# Engineering an antibody Fv against a BrnT family toxin

Target, a BrnT family toxin: MKIIWDEPKRLANLHKHGFDFANVVDFRWETAIIDASHSRRMKAIGYYADGTAVVIFATLGTEAMSIISFRPASSKERKALHGH

Starting antibody Fv: VH: QVQLVESGGGVVRPGRSLRLSCAASGFTLSEYDMNWVRQAPGKGLEWVAYIVIIGGSAYYRDSVKGRFTISRDDSKNTLYLQMNSLRTEDTAVYYCAREQEIKFPNGDVYKFFLVWGLGTTVTVSS VL: DIVMTQSPLSLSVTPGEPASISCRSSQSLVDDEGDIFLDWYLQKPGHSPQLLIYLASRRASGVPDRFSGSGSGTEYTLKISRVEAEDVGVYYCMQSLDITATFGQGTKLEIK

Predicted starting complex, target first:
């Protein structure tokens, strides 16, 4: 599956959260919890670097995902990952 | 060309089960998020459930959680709604609906119910 | 759940005259990106619903330009500039901001 994004959003996310969409390939997708979110988006909670992170994305059929947000996980989100 | 056809409706007593089928033609069902929407006699539309492409997770309105299961069989290009412990308030015409996505230049994706089935009638009465 | 409230619940319109349908949501339908998660559907008598308007204001393919949508926040309007006989049916607003999508009660449009 191809990963795409809007470049202005990548820069905004980097300034807001300190996470770069370009590094989302290092997010541990294979062990992430993936679920629906509001706005018909998808939310992945998983491991990234030495902590936990969240990727918000939207699917484009089965061929691509568009990255919307990439940020550290909240306490509640970390607990959801541990409870699975 | 593109079509959804529901079947499996009928008349049943409360507490019984039915399985609805939604056969897709003209497109590959597993490439789209799919929904069930129902309409009680003389009433408005009510969303029931959807199943997403990624992960295959399913989501339900509160009043059917634990009783209904949405699923799909990719080899038959068919969506299902297993309805257990049926109640009189489940009486409705059931539609399946395919979400369509559009991508904006800014990377946003919007989804809406573009393709609707013909509907199948479920009547739950004692 | 986000409650969607339509008014009027029915209206009778002389052919060629305008019609206006309101939809109010119990919370804003605008997401963090500024997109509005409000759609309008038309269900003609004896038919399945069909998409009319998406993103509050964009016409679906094949929808005549006499249909227009507007609004933001919690208040939305569907307008028909000149009602035709083929416009008869029930109009529904729907929100998809929440995982649980919800519809308004419906507005039945009839011809006088």
């Amino acid at each position: 599956m191809k990963i795409i994004w809007d470049e202005p959003k990548r820069l905004a996310n980097l300034h807001k959260h300190g996470f770069d969409f370009a590094n989302v390939v290092d997010f541990r997708w294979e062990t992430a919890i993936i679920d629906a979110s509001h706005s018909r988006r998808m939310k992945a909670i998983g491991y990234y670097a030495d902590g936990t992170a969240v990727v918000i994305f939207a699917t484009l059929g089965t061929e691509a995902m568009s990255i919307i947000s990439f940020r550290p996980a909240s306490s509640k989100e970390r607990k959801a990952l541990h409870g699975h | 060309q593109v079509q959804l056809v529901e079947s499996g409706g009928g008349v049943v007593r409360p507490g019984r089960s039915l399985r609805l089928s939604c056969a897709a033609s003209g497109f590959t069902l597993s490439e789209y998020d799919m929904n069930w929407v129902r309409q009680a006699p003389g009433k408005g539309l009510e969303w029931v459930a959807y199943i997403v492409i990624i992960g295959g997770s399913a989501y339900y309105r509160d009043s059917v959680k634990g009783r209904f299961t949405i699923s799909r069989d990719d080899s038959k290009n068919t969506l299902y709604l297993q309805m257990n412990s049926l109640r009189t308030e489940d009486t409705a015409v059931y539609y399946c609906a395919r979400e369509q996505e559009i991508k904006f230049p800014n990377g946003d994706v919007y989804k809406f119910f573009l393709v609707w089935g013909l509907g199948t009638t479920v009547t739950v009465s004692s | 759940d986000i409650v969607m409230t339509q008014s009027p619940l029915s209206l009778s319109v002389t052919p060629g005259e305008p019609a206006s349908i309101s939809c109010r949501s119990s919370q804003s339908l605008v997401d963090d990106e500024g997109d509005i998660f409000l759609d309008w559907y038309l269900q003609k008598p004896g038919h399945s619903p069909q998409l009319l308007i998406y993103l509050a204001s964009r016409r679906a393919s094949g929808v005549p330009d006499r249909f227009s949508g507007s609004g933001s926040g919690t208040e939305y309007t569907l307008k028909i500039s000149r009602v035709e006989a083929e416009d008869v049916g029930v109009y529904y607003c729907m929100q998809s901001l929440d995982i649980t999508a919800t519809f308004g009660q419906g507005t039945k449009l009839e011809i006088k």

The site lay mostly on the target's strands and loops, combining hydrophobic residues (I4, I34, M42, L60) with basic ones (K9, R40, R41) and acidic D35. Numbering is sequential along each chain. All structures and binding changes were computed by a predictive model, not measured experimentally. Each design was compared with the template, the best sequence up to that point.

## 1. Heavy-chain K111->Y + light-chain I99->L

This design was predicted to bind far more weakly. K111 had hydrogen-bonded to target T59, and I99 had rested against target S37. The mutant could not be placed reliably, leaving the cause unresolved.

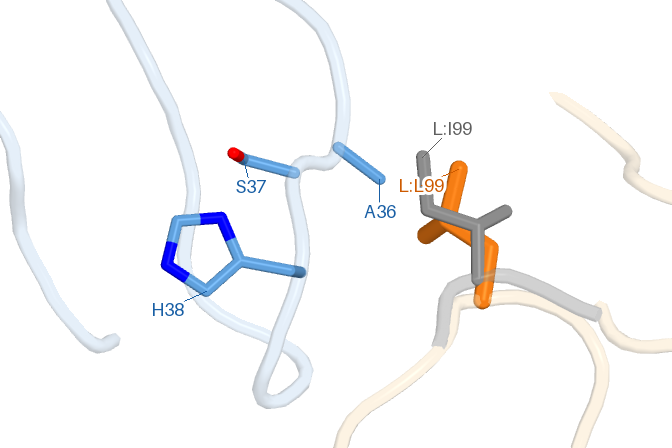
Light-chain I99->L near target A36, S37 and H38, with the old side chain gray, the new orange and the target blue. Each close-up shows one of several predicted models, with close polar atoms joined by dashes; the text goes by what most predictions agree on, which may be fewer bonds.

## 2. Heavy-chain D108->W + light-chain I99->Q

These mutations were predicted to weaken binding. Tryptophan lost D108's salt bridge to target K9, while glutamine only grazed target S37, where isoleucine had packed. Either loss could have contributed.

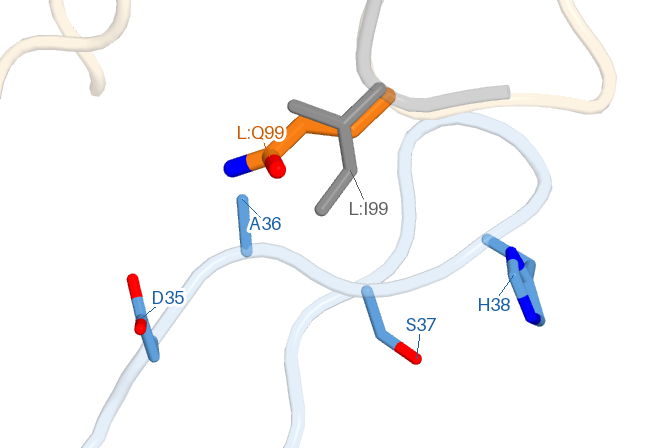
Light-chain I99->Q near target D35 through H38.

## 3. Heavy-chain I54->F + V109->Q

The pair was predicted to destabilize the complex greatly. I54 had contacted target M1, I34 and T59, and V109 target A58 and L60. A polar amide may have suited the latter patch poorly, but no dependable structure emerged.

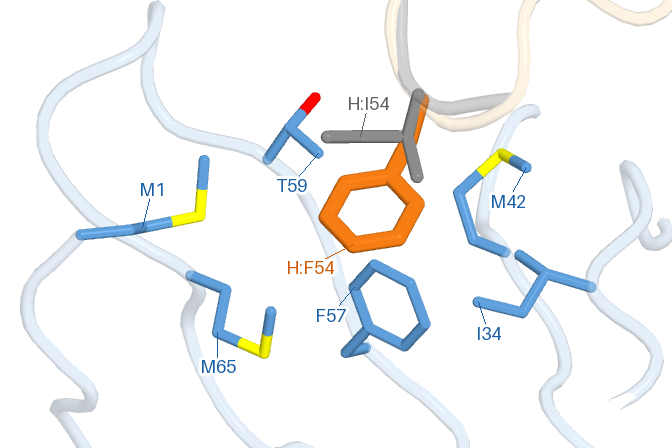
Heavy-chain I54->F near target M1, I34 and T59.

## 4. Heavy-chain V52->F + N106->Q

Weaker binding was predicted. Phenylalanine reached beyond target M42 to D35 and A36, but Q106 lost the backbone hydrogen bond to target K9, and heavy-chain Y50 lost its bond to target R40. Extra packing apparently did not compensate.

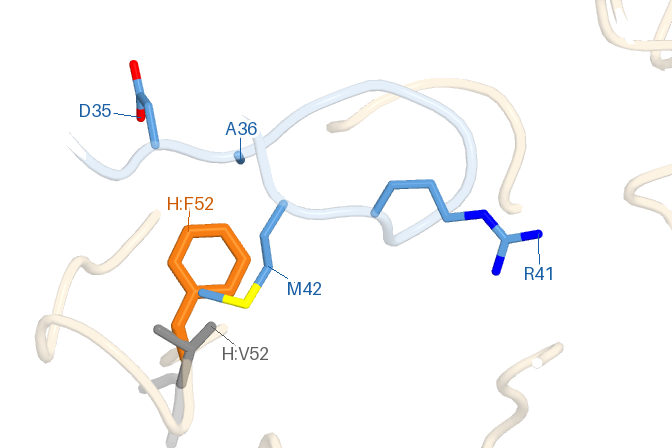
Heavy-chain V52->F near target D35, A36 and M42.

## 5. Light-chain S96->I + I99->Q

Predicted binding fell sharply. S96 had only brushed target S39 and R40, while I99 had packed against target S37. With no reliable model of the complex, the new contacts were unknown.

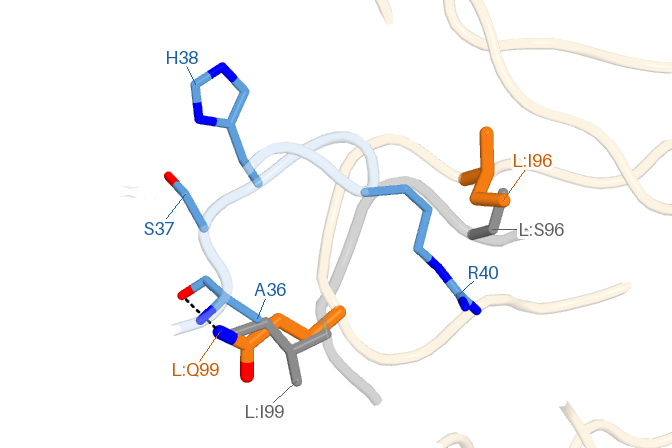
Light-chain S96->I + I99->Q near target S37 and R40.

## 6. Heavy-chain Y59->N + K103->R

This design was predicted to bind more weakly. Arginine preserved packing against target I4 and L60, but the short asparagine lost Y59's packing and hydrogen bonds with target D35 and A36, making it the likelier cause.

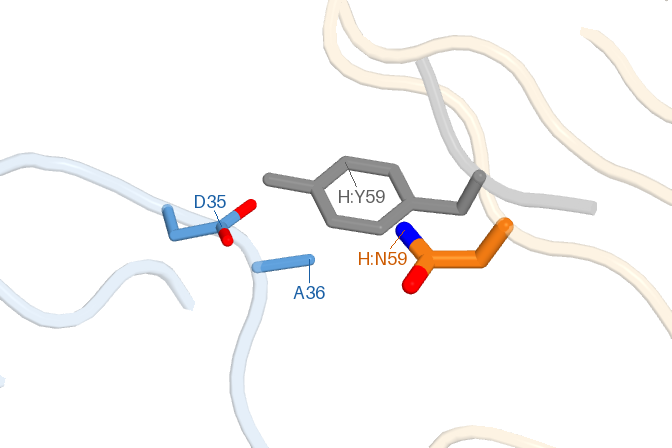
Heavy-chain Y59->N near target D35 and A36.

## 7. Heavy-chain Y50->D + light-chain S96->T

The mutations were predicted to destabilize the complex. Aspartate exchanged tyrosine's hydrogen bond and packing with target R40 for a salt bridge, and T96 gained contacts with target S39 and R40. These plausible interactions did not explain the decline.

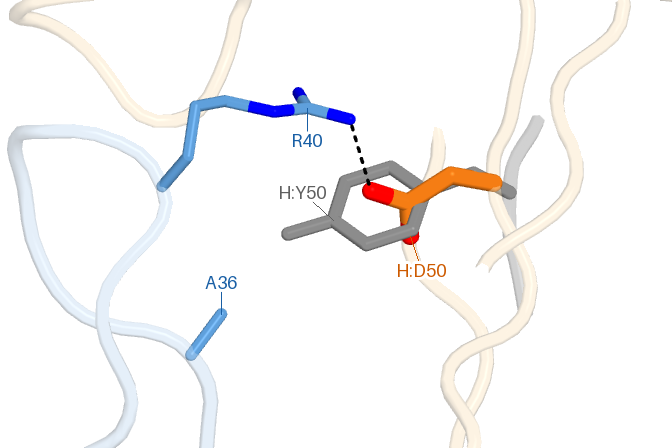
Heavy-chain Y50->D near target A36 and R40.

## 8. Heavy-chain I54->Y + V109->I

Predicted binding was essentially unchanged, and the template stayed. Tyrosine added target F57 to I54's contacts. I109 still packed against target A58 and L60 but lost a backbone hydrogen bond to target R41. Gains and losses may have balanced.

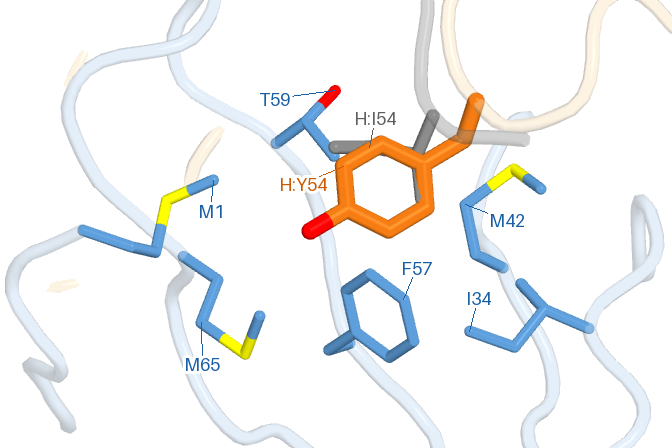
Heavy-chain I54->Y near target M1, I34 and F57.

## 9. Heavy-chain Y59->F + light-chain I99->A

This pair was predicted to weaken binding severely. Phenylalanine lacked the hydroxyl for bonding to target D35 and A36, and alanine offered less surface to target S37. Both deficits could have mattered, although the mutant's placement was uncertain.

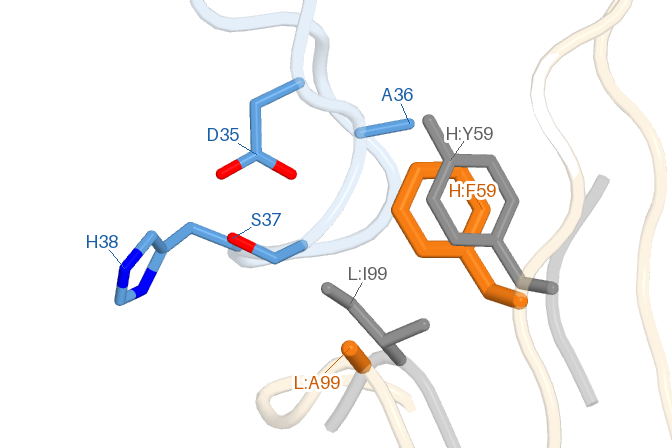
Heavy-chain Y59->F + light-chain I99->A near target D35 through H38.

## 10. Heavy-chain D108->N + light-chain S96->V

This design was predicted to bind more tightly and became the template. N108 replaced the salt bridge to target K9 with a hydrogen bond, suggesting that charge was dispensable here. Valine, like serine, hardly met the target, although heavy-chain K111 gained packing against target R40. Neither mutation could be credited alone.

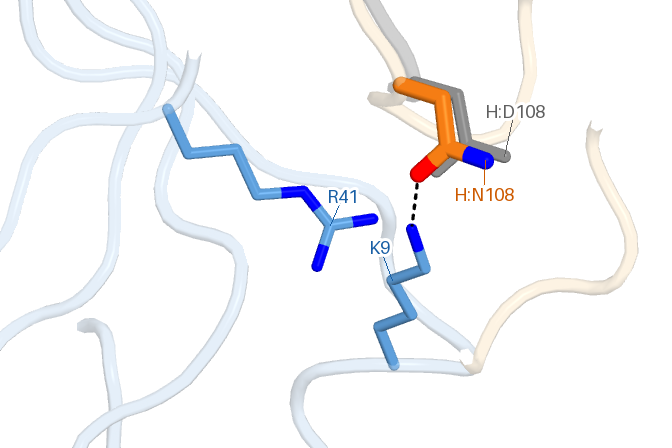
Heavy-chain D108->N near target K9 and R41.

## 11. Heavy-chain E31->D + light-chain A101->L

Together these were predicted to stabilize the complex, and both were kept. The shorter aspartate hydrogen-bonded to target T62, which glutamate had only grazed in the template. Leucine, like alanine, made marginal contact with target R40. A new salt bridge between light-chain E33 and target R41 may also have helped.

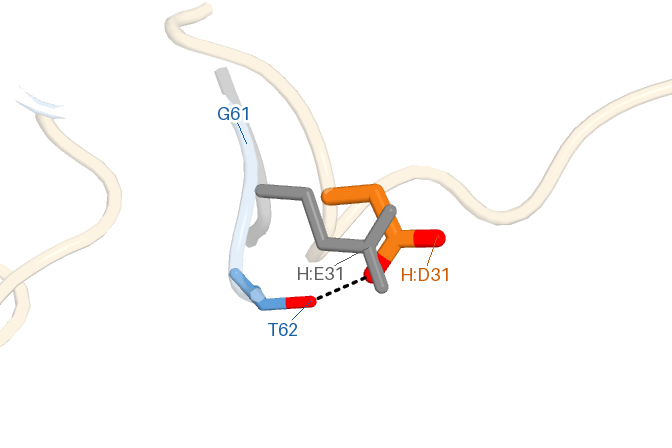
Heavy-chain E31->D near target G61 and T62.

## 12. Heavy-chain Y59->R + light-chain D32->K

The prediction was weaker binding. Arginine formed a salt bridge to target D35 but gave up tyrosine's contacts with target A36. The light-chain charge reversal removed a salt bridge to target R41, probably a poor exchange beside a basic surface.

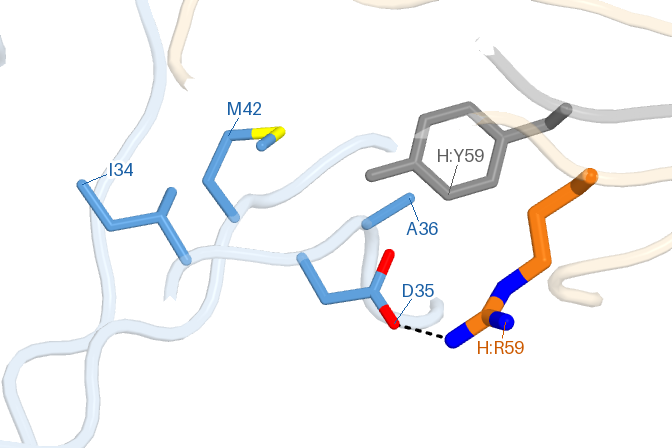
Heavy-chain Y59->R near target D35 and A36.

## 13. Heavy-chain I53->Q + I54->Y

This design was predicted to bind much more weakly. Glutamine traded packing against target G61 for hydrogen bonds to T59 and G61. Y54 retained target M1 but lost F57 and T59. Because design 8 had tolerated Y54, the glutamine or the combination seemed responsible.

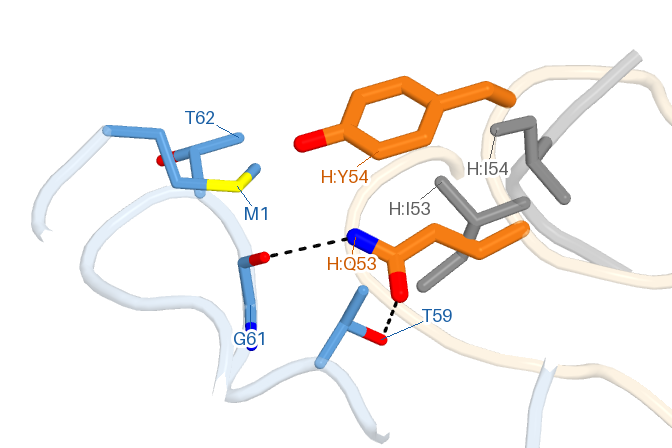
Heavy-chain I53->Q + I54->Y near target M1, T59 and G61, with the old binder superimposed on the new pose.

## 14. Heavy-chain N108->D + K111->Q

A large destabilization was predicted, with no trustworthy bound structure. N108 had hydrogen-bonded to target K9, and K111 to target T59. Since the starting antibody had accommodated D108, suspicion fell mainly on the shorter, uncharged Q111.

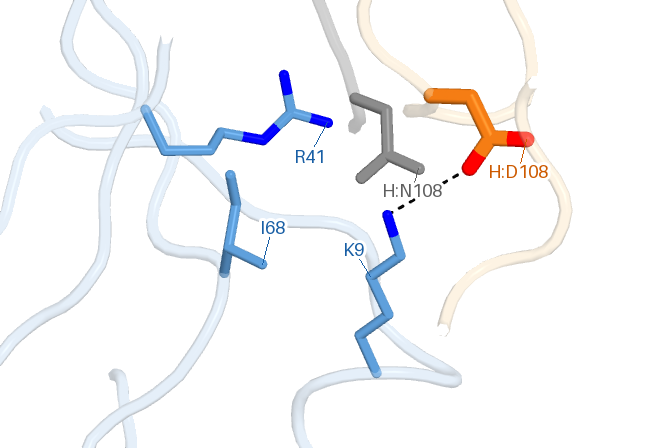
Heavy-chain N108->D near target K9 and R41.

## 15. Heavy-chain E101->P + K103->L

These mutations were predicted to strengthen binding and entered the template. Proline kept contact with target L60 despite losing a hydrogen bond to target G61. Leucine covered target I4 and L60, whereas the template's lysine had packed only against L60. Two nonpolar side chains plausibly matched this hydrophobic patch better than two charged ones.

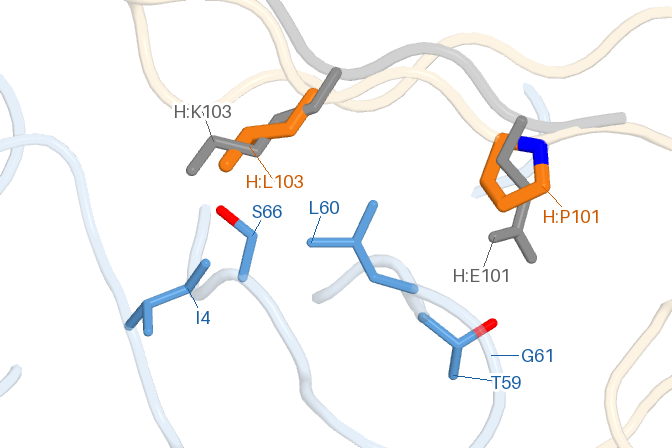
Heavy-chain E101->P + K103->L near target I4, L60 and G61.

## 16. Heavy-chain Y59->W + N108->W

Far weaker binding was predicted. W59 packed against target D35 and A36 without tyrosine's hydrogen bonds, and W108 lost the bond to target K9. Bulk appeared a poor substitute for these polar contacts.

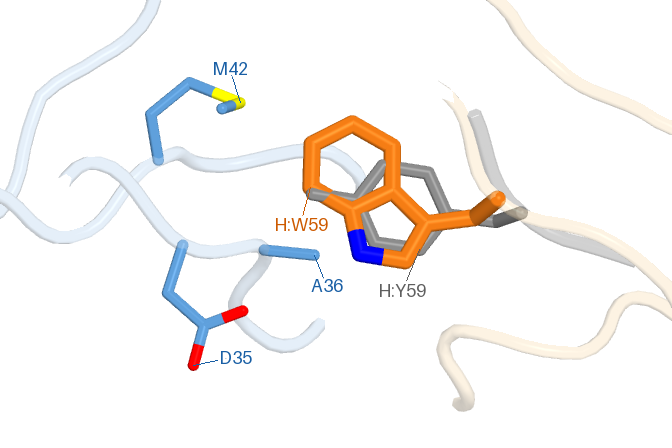
Heavy-chain Y59->W near target D35, A36 and M42.

## 17. Heavy-chain I102->V + light-chain E33->D

Predicted binding hardly moved, so neither mutation was kept. Residue 102 remained at the fringe of target L60. Aspartate preserved the salt bridge to target K9 and added one to target R41, without evident net benefit.

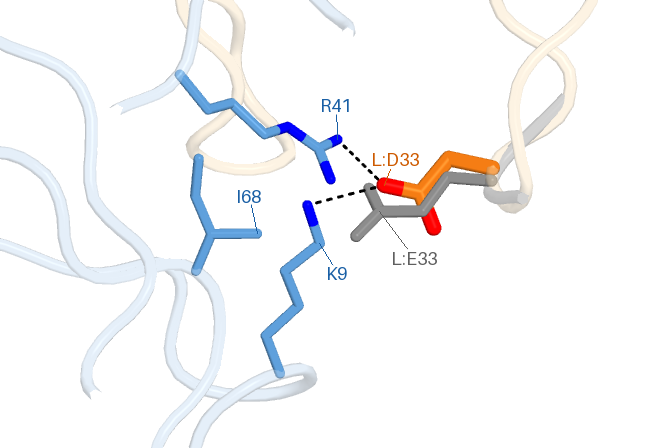
Light-chain E33->D near target K9 and R41.

## 18. Heavy-chain I53->V + K111->Y

This design was predicted to bind about as tightly as the template, which was retained. Valine shifted packing from target G61 to T62. Tyrosine kept lysine's contacts with target R40 and the T59 backbone. Its tolerance here hinted that light-chain I99->L had harmed design 1, although the backgrounds differed.

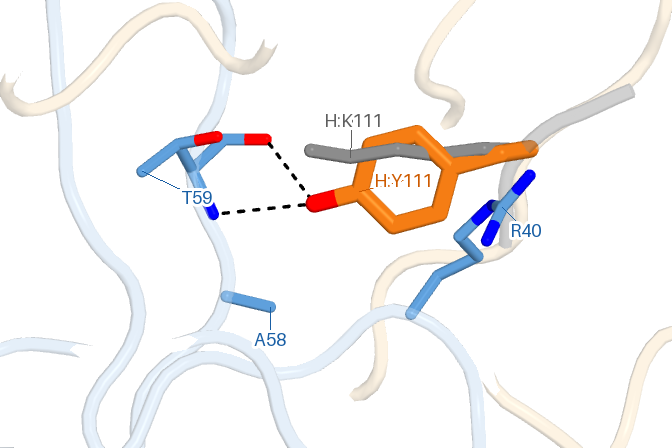
Heavy-chain K111->Y near target R40, A58 and T59.

## The final design and its lessons

Design 15 was best overall and was predicted to bind far more tightly than the starting antibody. It carried heavy-chain E31->D + E101->P + K103->L + D108->N and light-chain S96->V + A101->L.

Final sequence: VH: QVQLVESGGGVVRPGRSLRLSCAASGFTLSDYDMNWVRQAPGKGLEWVAYIVIIGGSAYYRDSVKGRFTISRDDSKNTLYLQMNSLRTEDTAVYYCAREQPILFPNGNVYKFFLVWGLGTTVTVSS VL: DIVMTQSPLSLSVTPGEPASISCRSSQSLVDDEGDIFLDWYLQKPGHSPQLLIYLASRRASGVPDRFSGSGSGTEYTLKISRVEAEDVGVYYCMQVLDITLTFGQGTKLEIK

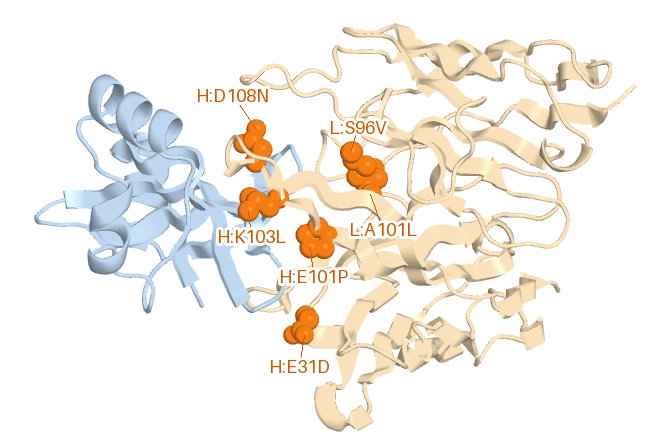
The final complex, with the target pale blue, the antibody pale orange and mutated side chains as orange spheres.

The predictions favored nonpolar heavy-chain residues over the target's hydrophobic surfaces: P101, L103 and V109 around target L60, V52 against target M42, and I54 against target M1 and I34. They also favored well-placed heavy-chain polar groups: D31 for target T62, N108 for target K9, Y59 for target D35 and A36, and Y50 and E99 for target R40. Heavy-chain 111 seemed to need a long hydrogen-bond donor reaching target T59. In the light chain, I99 covered target A36 and S37, while acidic residues complemented target K9 and R41.

Because mutations came in pairs, these individual preferences remained inferences. The predictions argued most consistently against replacing heavy-chain Y59 or light-chain I99 and against tryptophan at heavy-chain 108. More tentatively, they disfavored glutamine at heavy-chain 53, 109 or 111 and a positive charge at light-chain 32.